The target is a bacterial transcriptional activator domain-containing protein from Mycobacteriales, or possibly one domain of it.

Target sequence: MTAAPATPSRTSVEQQPSPCRDNAAERAGVFIRLLGPFQLLKLGQPASLRPGGKAEQLLSLLAVRARSGVHRETLFEKIWPGTEPALSKQCLNTLVHGLKTQLADAIGGQPPIVHMQTHYLLNLDGGLRVDVLEFESAVGIGDRLRSAGSVAAAIDAYERALFLYRGDLASHLDISDLLERERLRAICLNTLARLADAYFELANYEQALACALRLLSIDPCREDAHRMTMRAYVRLGARAQALRQYNTCRLILVEEFDATPEPATEQLFQLVRTNPGQI

Starting minibinder: GGPERAAGLRRTRAIVFRAIREGRVTDADLRHLYLFRRAHIVPGTQAGYHYNAMFAILMKSYRAGRPTALDARRFRELWPLYQEALPPEDRL

Backbone model:
Amino acid sequence: MTAAPATPSRTSVEQQPSPCRDNAAERAGVFIRLLGPFQLLKLGQPASLRPGGKAEQLLSLLAVRARSGVHRETLFEKIWPGTEPALSKQCLNTLVHGLKTQLADAIGGQPPIVHMQTHYLLNLDGGLRVDVLEFESAVGIGDRLRSAGSVAAAIDAYERALFLYRGDLASHLDISDLLERERLRAICLNTLARLADAYFELANYEQALACALRLLSIDPCREDAHRMTMRAYVRLGARAQALRQYNTCRLILVEEFDATPEPATEQLFQLVRTNPGQI
Amino acid sequence: GGPERAAGLRRTRAIVFRAIREGRVTDADLRHLYLFRRAHIVPGTQAGYHYNAMFAILMKSYRAGRPTALDARRFRELWPLYQEALPPEDRL
């Protein structure tokens, strides 16, 4: 489940928190979203930028590399290719000033971008935040909670991470963005697998199934997700669907890689056939 | 682990060097990369995420049947970045 679902309102006198309503980071200060279509939020409201324009490109480059910053020569090359450095510097100064004018009041008068010798960085300490960093932080919190045995809290952290992941990294300005995009995607897929495991441990087989199927819609050759789907179907009383899922797994592996399922998948298949109560 | 993992790494390295040198990846190469990942790459590690990224790039660039002229050059440019991202013990 990737969309922010409508959380049913209680009919009672009090409001319950929902994942969407509790995303305070998006409502405070300045929030840059790179996971999915680019979006700049100022105090929770979309800030207007020319789509695909130079300001969006600058923010995207800085946000992907928010911890290390970006060398100014890289900014010149990527944003203004073929332009002489003096003119590129003038254009960059104009963009940085314009963003400060637009955004600083949302971050206590702080500049959104800081210049340190030869590098430019987003002002993370000033209240500017980036969904990629929030995503990785939420995954890390979930993993720590899972290791500590706090399964329900881990689920909350993983769900927050997946809510932030609206889609793959949008930036394509640099060759290293391709590597980062696929790395973040791999983290997202692993998070789905861990979330499915956590739901299954709490006997929430419907949500475990949903997570595993979502994973398979992105990577249909992932055998651990096929196994989770089979286990969830058995626990939901859908033994025939578990058997069909095995066949789907087998056919996809042959078609894509001329491979057969691994022993864990074959063993699970035999249990589904002969002794499903042990699953 | 052990000799089987070491042999698989040598083959993975050979596939990557051929992709760098020739801009080509065969179906047999992709089968090896998939099977090696399944057997030896631990999910949730930095090495695992970077292996998955490399594999995804190779799959998208060559399996689509339409590698762009930039794909081979992109891969040559990515190889040093990939190696630097890995702990020394995991480098190919």

Every structure and every effect on binding described here is a computational prediction, not a measurement.

## Round 1: E77R

E77R, in the binder's fourth helix, was predicted to impair binding severely. The original glutamate only grazed target I175, yet with arginine the binder could no longer be placed reliably on the target. So slight a contact did not explain so large a loss. The starting design remained the incumbent, the best so far and the base for the next swap.

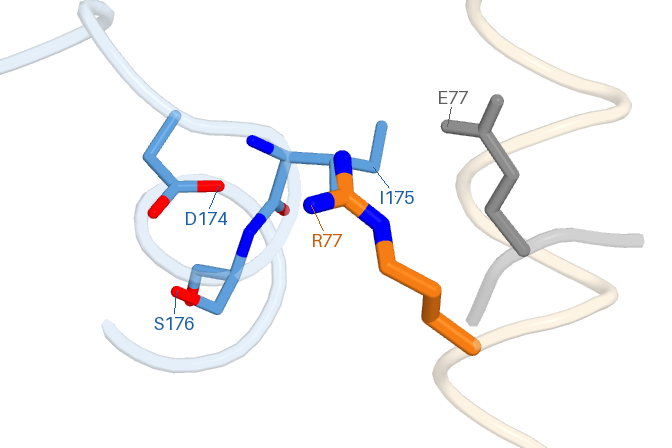
E77R overlaid on the earlier pose, with the old side chain gray, the new one orange, and target D174, I175 and S176 blue. Each close-up shows one of several predicted models, with close polar atoms joined by dashes; the text goes by what most predictions agree on, which may be fewer bonds.

## Round 2: E77K

With E77K, predicted binding was again far weaker. The light touch on target I175 gave way to an uncertain pose, and the swap was dropped. Lysine and arginine are both long and positively charged, which suggested that such side chains suited this spot poorly.

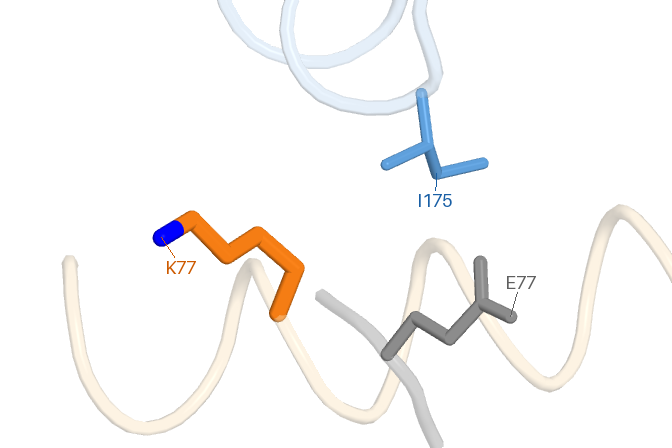
E77K overlaid on the earlier pose, beside target I175.

## Round 3: L30I

L30I, in the second helix, made predicted binding much weaker and was discarded. Leucine had rested against target F257, while the isoleucine variant had no dependable placement. The two side chains are the same size, but isoleucine branches closer to the backbone, which may have fitted the helix or the aromatic ring less well.

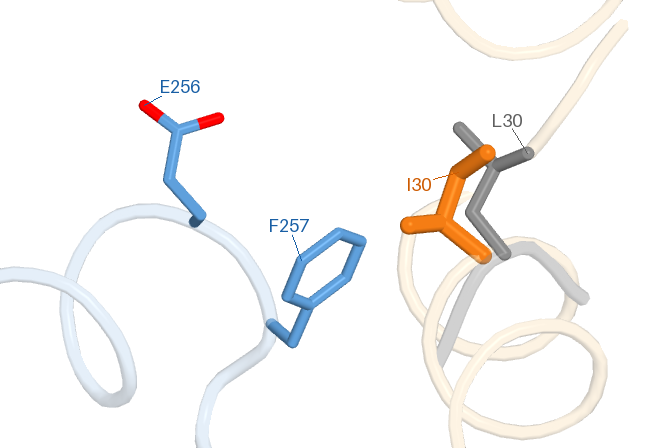
L30I superimposed on the earlier pose, with target E256 and F257.

## Round 4: A53N

A53N, in the third helix, was predicted to impair binding heavily. Alanine had sat against target E182, and asparagine left the pose in doubt. A larger, polar group may have been hard to bury there without suitable hydrogen-bond partners. The incumbent stayed.

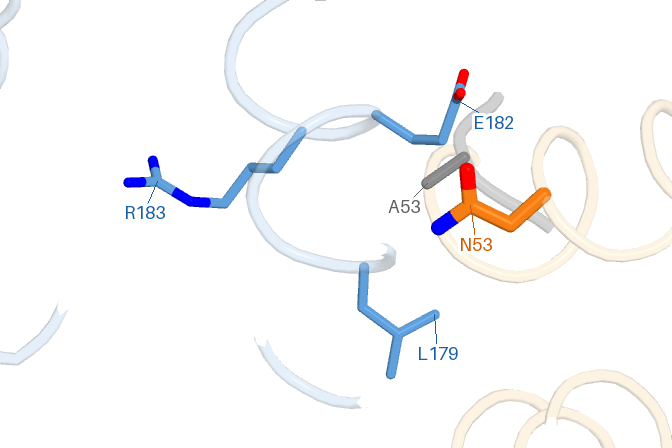
A53N with target L179, E182 and R183.

## Round 5: I57K

Predicted binding fell sharply with I57K. Isoleucine had packed against target L178 and L179, whereas lysine gave no trustworthy arrangement of the complex. Putting a charge against these leucines probably spoiled a hydrophobic contact, and the binder kept I57.

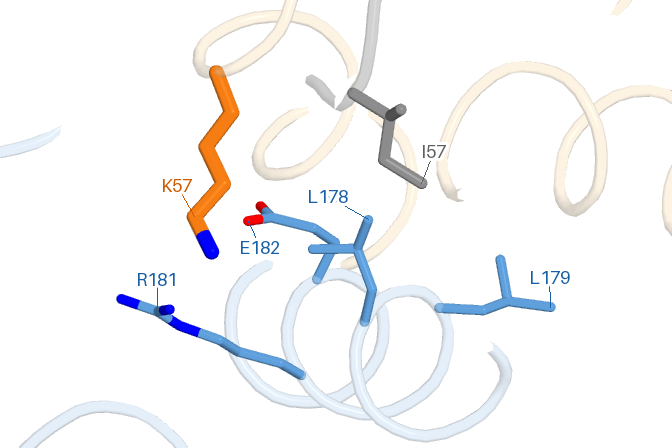
I57K overlaid on the earlier pose, with target L178, L179, R181 and E182.

## Round 6: M59I

M59I left predicted binding about the same. Methionine had reached target F257, but the shorter isoleucine made no consistent contact. Binder Y34 picked up target A259 while losing its hydrogen bond to the C221 backbone, and binder R63 lost its salt bridge to target E256. These changes apparently mattered little on balance, and the swap was not kept.

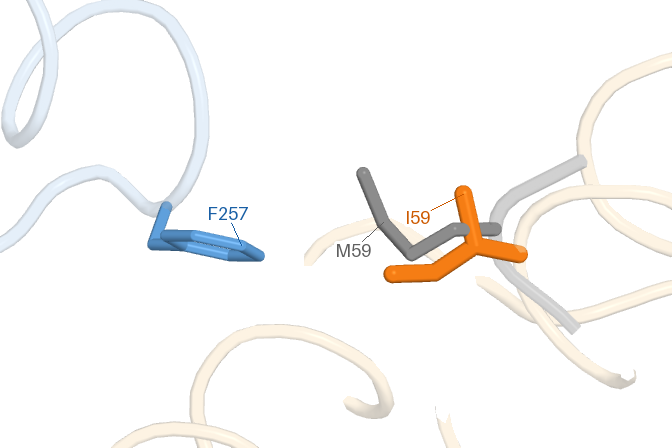
M59I beside target F257.

## Round 7: A53V

A53V was predicted to improve binding, and the variant became the incumbent. Where alanine had touched only target E182, valine also reached L178 and L179. The pose shifted too. Binder Y49 gained contact with target E182 and R183, giving up I187 and a hydrogen bond to N190, while binder Y34 traded its bond to the target's C221 backbone for packing on A259.

Asparagine had also added bulk at position 53, so the likely advantage of valine was that its bulk was nonpolar and matched the target's leucines.

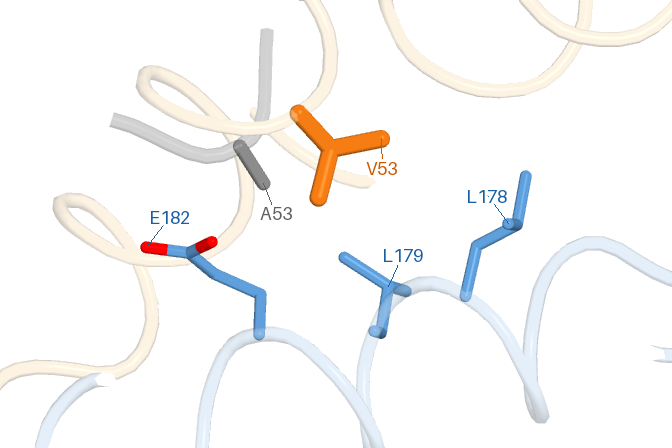
A53V with target L178, L179 and E182, the old binder overlaid on the new pose.

## Round 8: Y49E

Predicted binding was weaker with Y49E, so the tyrosine stayed. Its ring had lain across target E182, R183 and A186, while glutamate touched only R183 and formed no salt bridge with it. Broad coverage of this target helix seemed to be worth more than an opposite charge near the arginine.

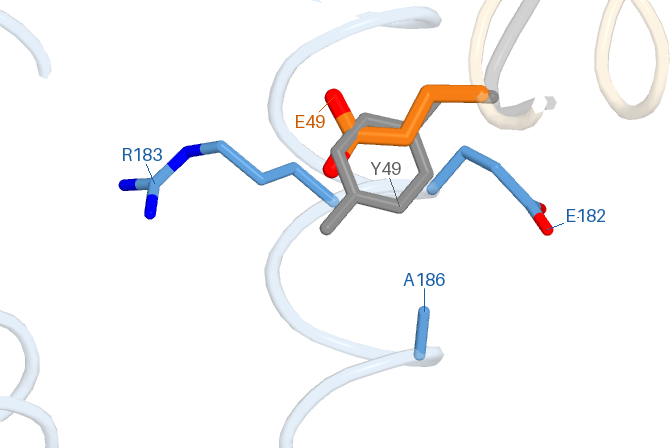
Y49E with target E182, R183 and A186.

## Round 9: D27R

D27R, in the second helix, strengthened predicted binding and joined A53V in the incumbent. Aspartate had made no lasting contact, but arginine hydrogen-bonded to the backbone of target V254 and E255. Binder L30 also regained its contact with target F257, and binder R63 its salt bridge with target E256.

Arginine has the reach and the hydrogen-bond donors to engage backbone carbonyls. Replacing a negative charge with a positive one beside this acidic stretch probably helped as well.

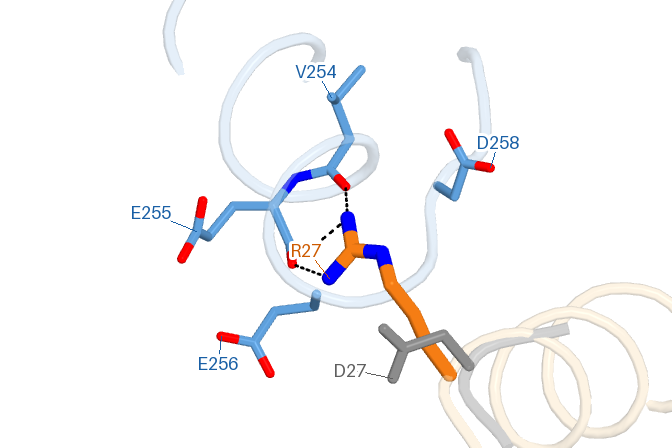
D27R with target V254, E255, E256 and D258.

## Round 10: R31Y

R31Y was predicted to impair binding and was set aside. Arginine had packed against target F257 and D258 and hydrogen-bonded to the D258 backbone. Tyrosine lay against D258 and A259 without that bond, and binder L30 also came away from F257. The looser hold around the target's phenylalanine was a plausible cause.

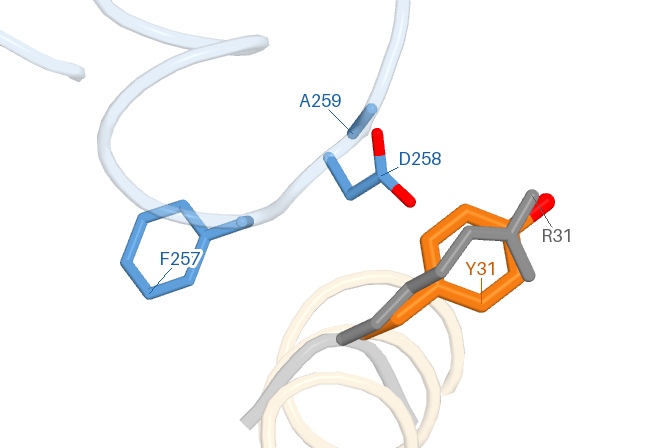
R31Y with target F257, D258 and A259.

## Round 11: E77I

E77I made no appreciable difference to predicted binding, and the incumbent kept its glutamate. Both side chains packed on target I175. The negative charge therefore looked dispensable, and the earlier losses at this position may have come from adding a positive one, although those swaps were made on the starting design.

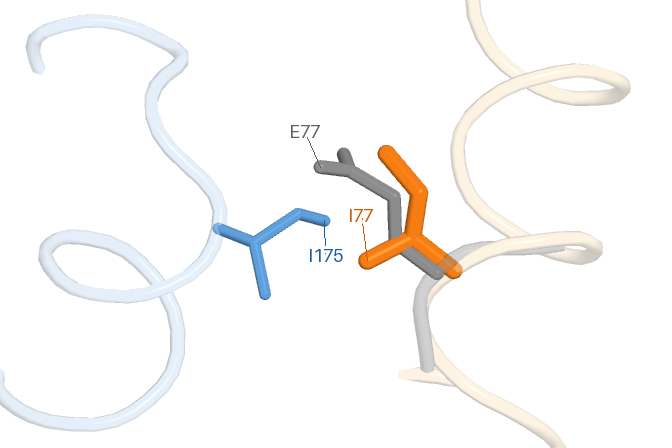
E77I beside target I175.

## Round 12: Y34E

With Y34E, predicted binding was far weaker. Tyrosine had hydrogen-bonded to target E223 and packed against L253, F257 and A259, whereas glutamate kept only F257. Binder L30 and R31 both lost contact with that phenylalanine, and a new salt bridge from binder R27 to target D258 did not compensate.

The swap removed a ring from a hydrophobic patch and put an acid near target E223, and either could have contributed. It was rejected.

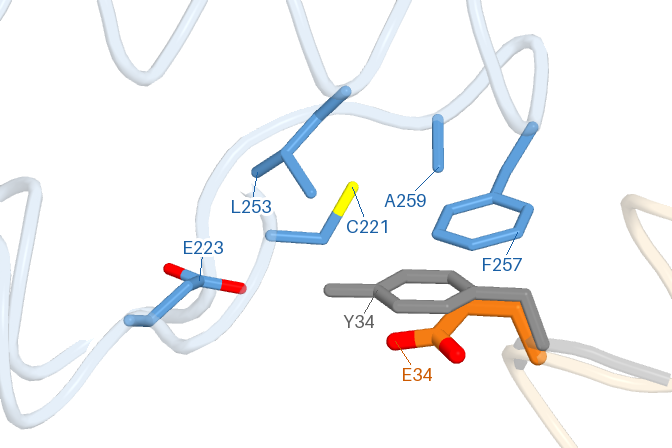
Y34E with target C221, E223, L253, F257 and A259.

## Round 13: R38N

R38N weakened predicted binding and was not carried forward. Arginine had formed a salt bridge with target E223, hydrogen-bonded to the T260 backbone and leaned on E262. Asparagine held none of these, presumably because it was too short and carried no charge. Binder R31 also lost its packing on target F257 and D258.

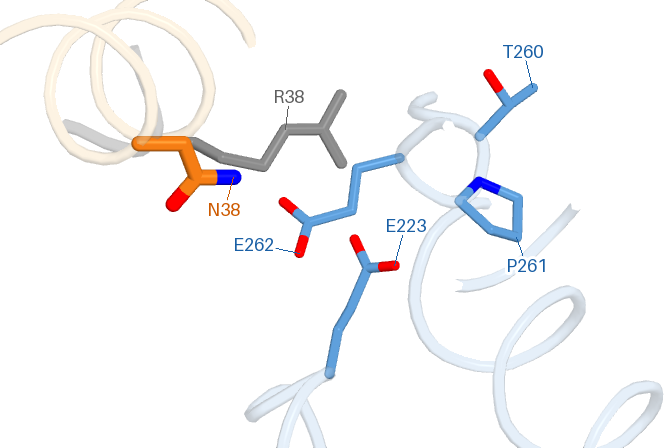
R38N with target E223, T260, P261 and E262.

## Round 14: R74F

R74F, in the fourth helix, was predicted to impair binding. Phenylalanine preserved arginine's packing on target I175 and L178 and added D174, but it could not make the hydrogen bond to the H172 backbone. That polar link, or the positive charge, seemed to matter more than the extra packing. The incumbent retained R74.

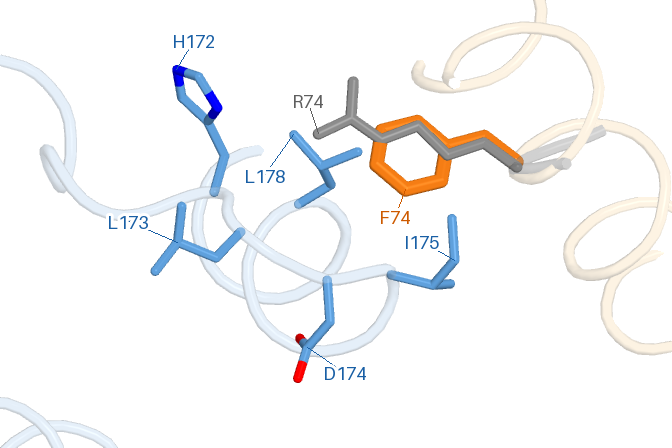
R74F with target H172, L173, D174, I175 and L178.

## Round 15: F75L

Predicted binding was stronger with F75L, which entered the incumbent alongside D27R and A53V. Neither phenylalanine nor leucine touched the target consistently, so the contacts did not explain the gain. One possibility was that leucine changed how the binder's own helices settled together.

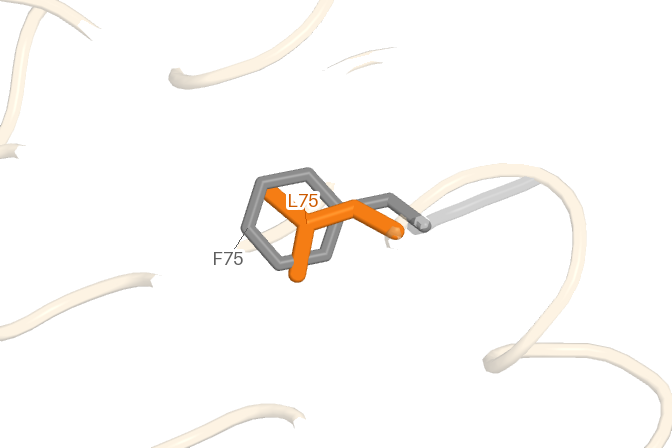
F75L, with no target residue near enough to be drawn.

## Round 16: Y34F

Y34F left predicted binding essentially unchanged, and the incumbent stood. Phenylalanine gave up the hydrogen bond to target E223 but kept the packing on L253, F257 and A259. Set beside Y34E, this suggested that the ring did most of the work and the hydroxyl added little.

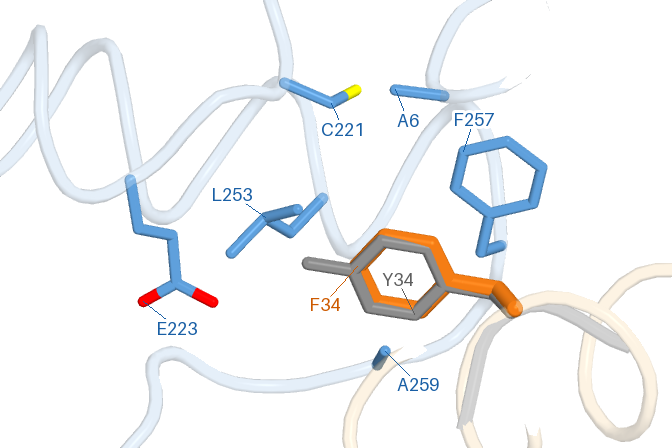
Y34F with target A6, C221, E223, L253, F257 and A259.

## The final design

The best design combined D27R+A53V+F75L, and its predicted binding was far stronger than that of the start, with a confidently modelled interface.

Final sequence: GGPERAAGLRRTRAIVFRAIREGRVTRADLRHLYLFRRAHIVPGTQAGYHYNVMFAILMKSYRAGRPTALDARRLRELWPLYQEALPPEDRL

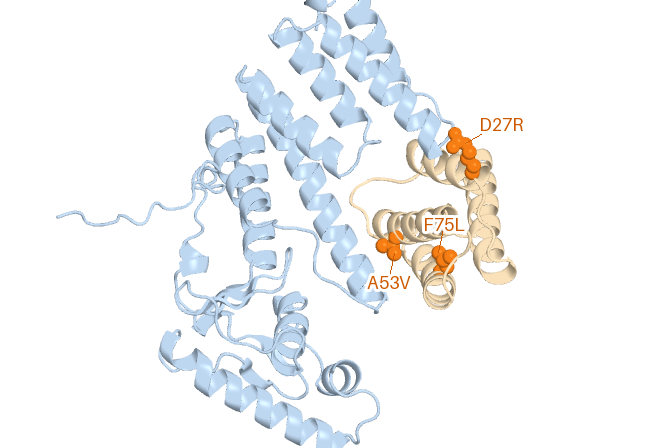
The whole final complex, with the target pale blue, the binder pale orange and the side chains that differ from the start as orange spheres.

## What this target wants

The predictions favored a binder that covered two hydrophobic patches and reached their polar edges with long side chains. The first patch centered on target L253 and F257. It called for an aromatic ring at binder position 34, either tyrosine or phenylalanine, and leucine at 30. Binder F55 and M59 also lay against F257, though position 59 tolerated isoleucine. Around this patch, arginines were preferred at binder positions 27, 31 and 38, where they met the target's backbone and acidic side chains, and binder R63 paired with target E256.

The second patch comprised target I175, L178 and L179, with E182 alongside. Here the predictions favored a compact hydrophobe, valine, at binder position 53, a broad tyrosine at 49 and arginine at 74, with binder L78 adding packing. Away from direct contact, leucine was preferred to phenylalanine at binder position 75.

The binder swaps to avoid, by these predictions, were acids in place of the rings at 34 and 49, asparagine at 53, lysine at 57, isoleucine at 30 and a positive charge at 77. Trading the arginines at 31, 38 or 74 for the rings or the shorter side chain tried there was also disfavored. Although the target site was rich in acids, added positive charge was predicted to help only at position 27, where the side chain found hydrogen-bond partners.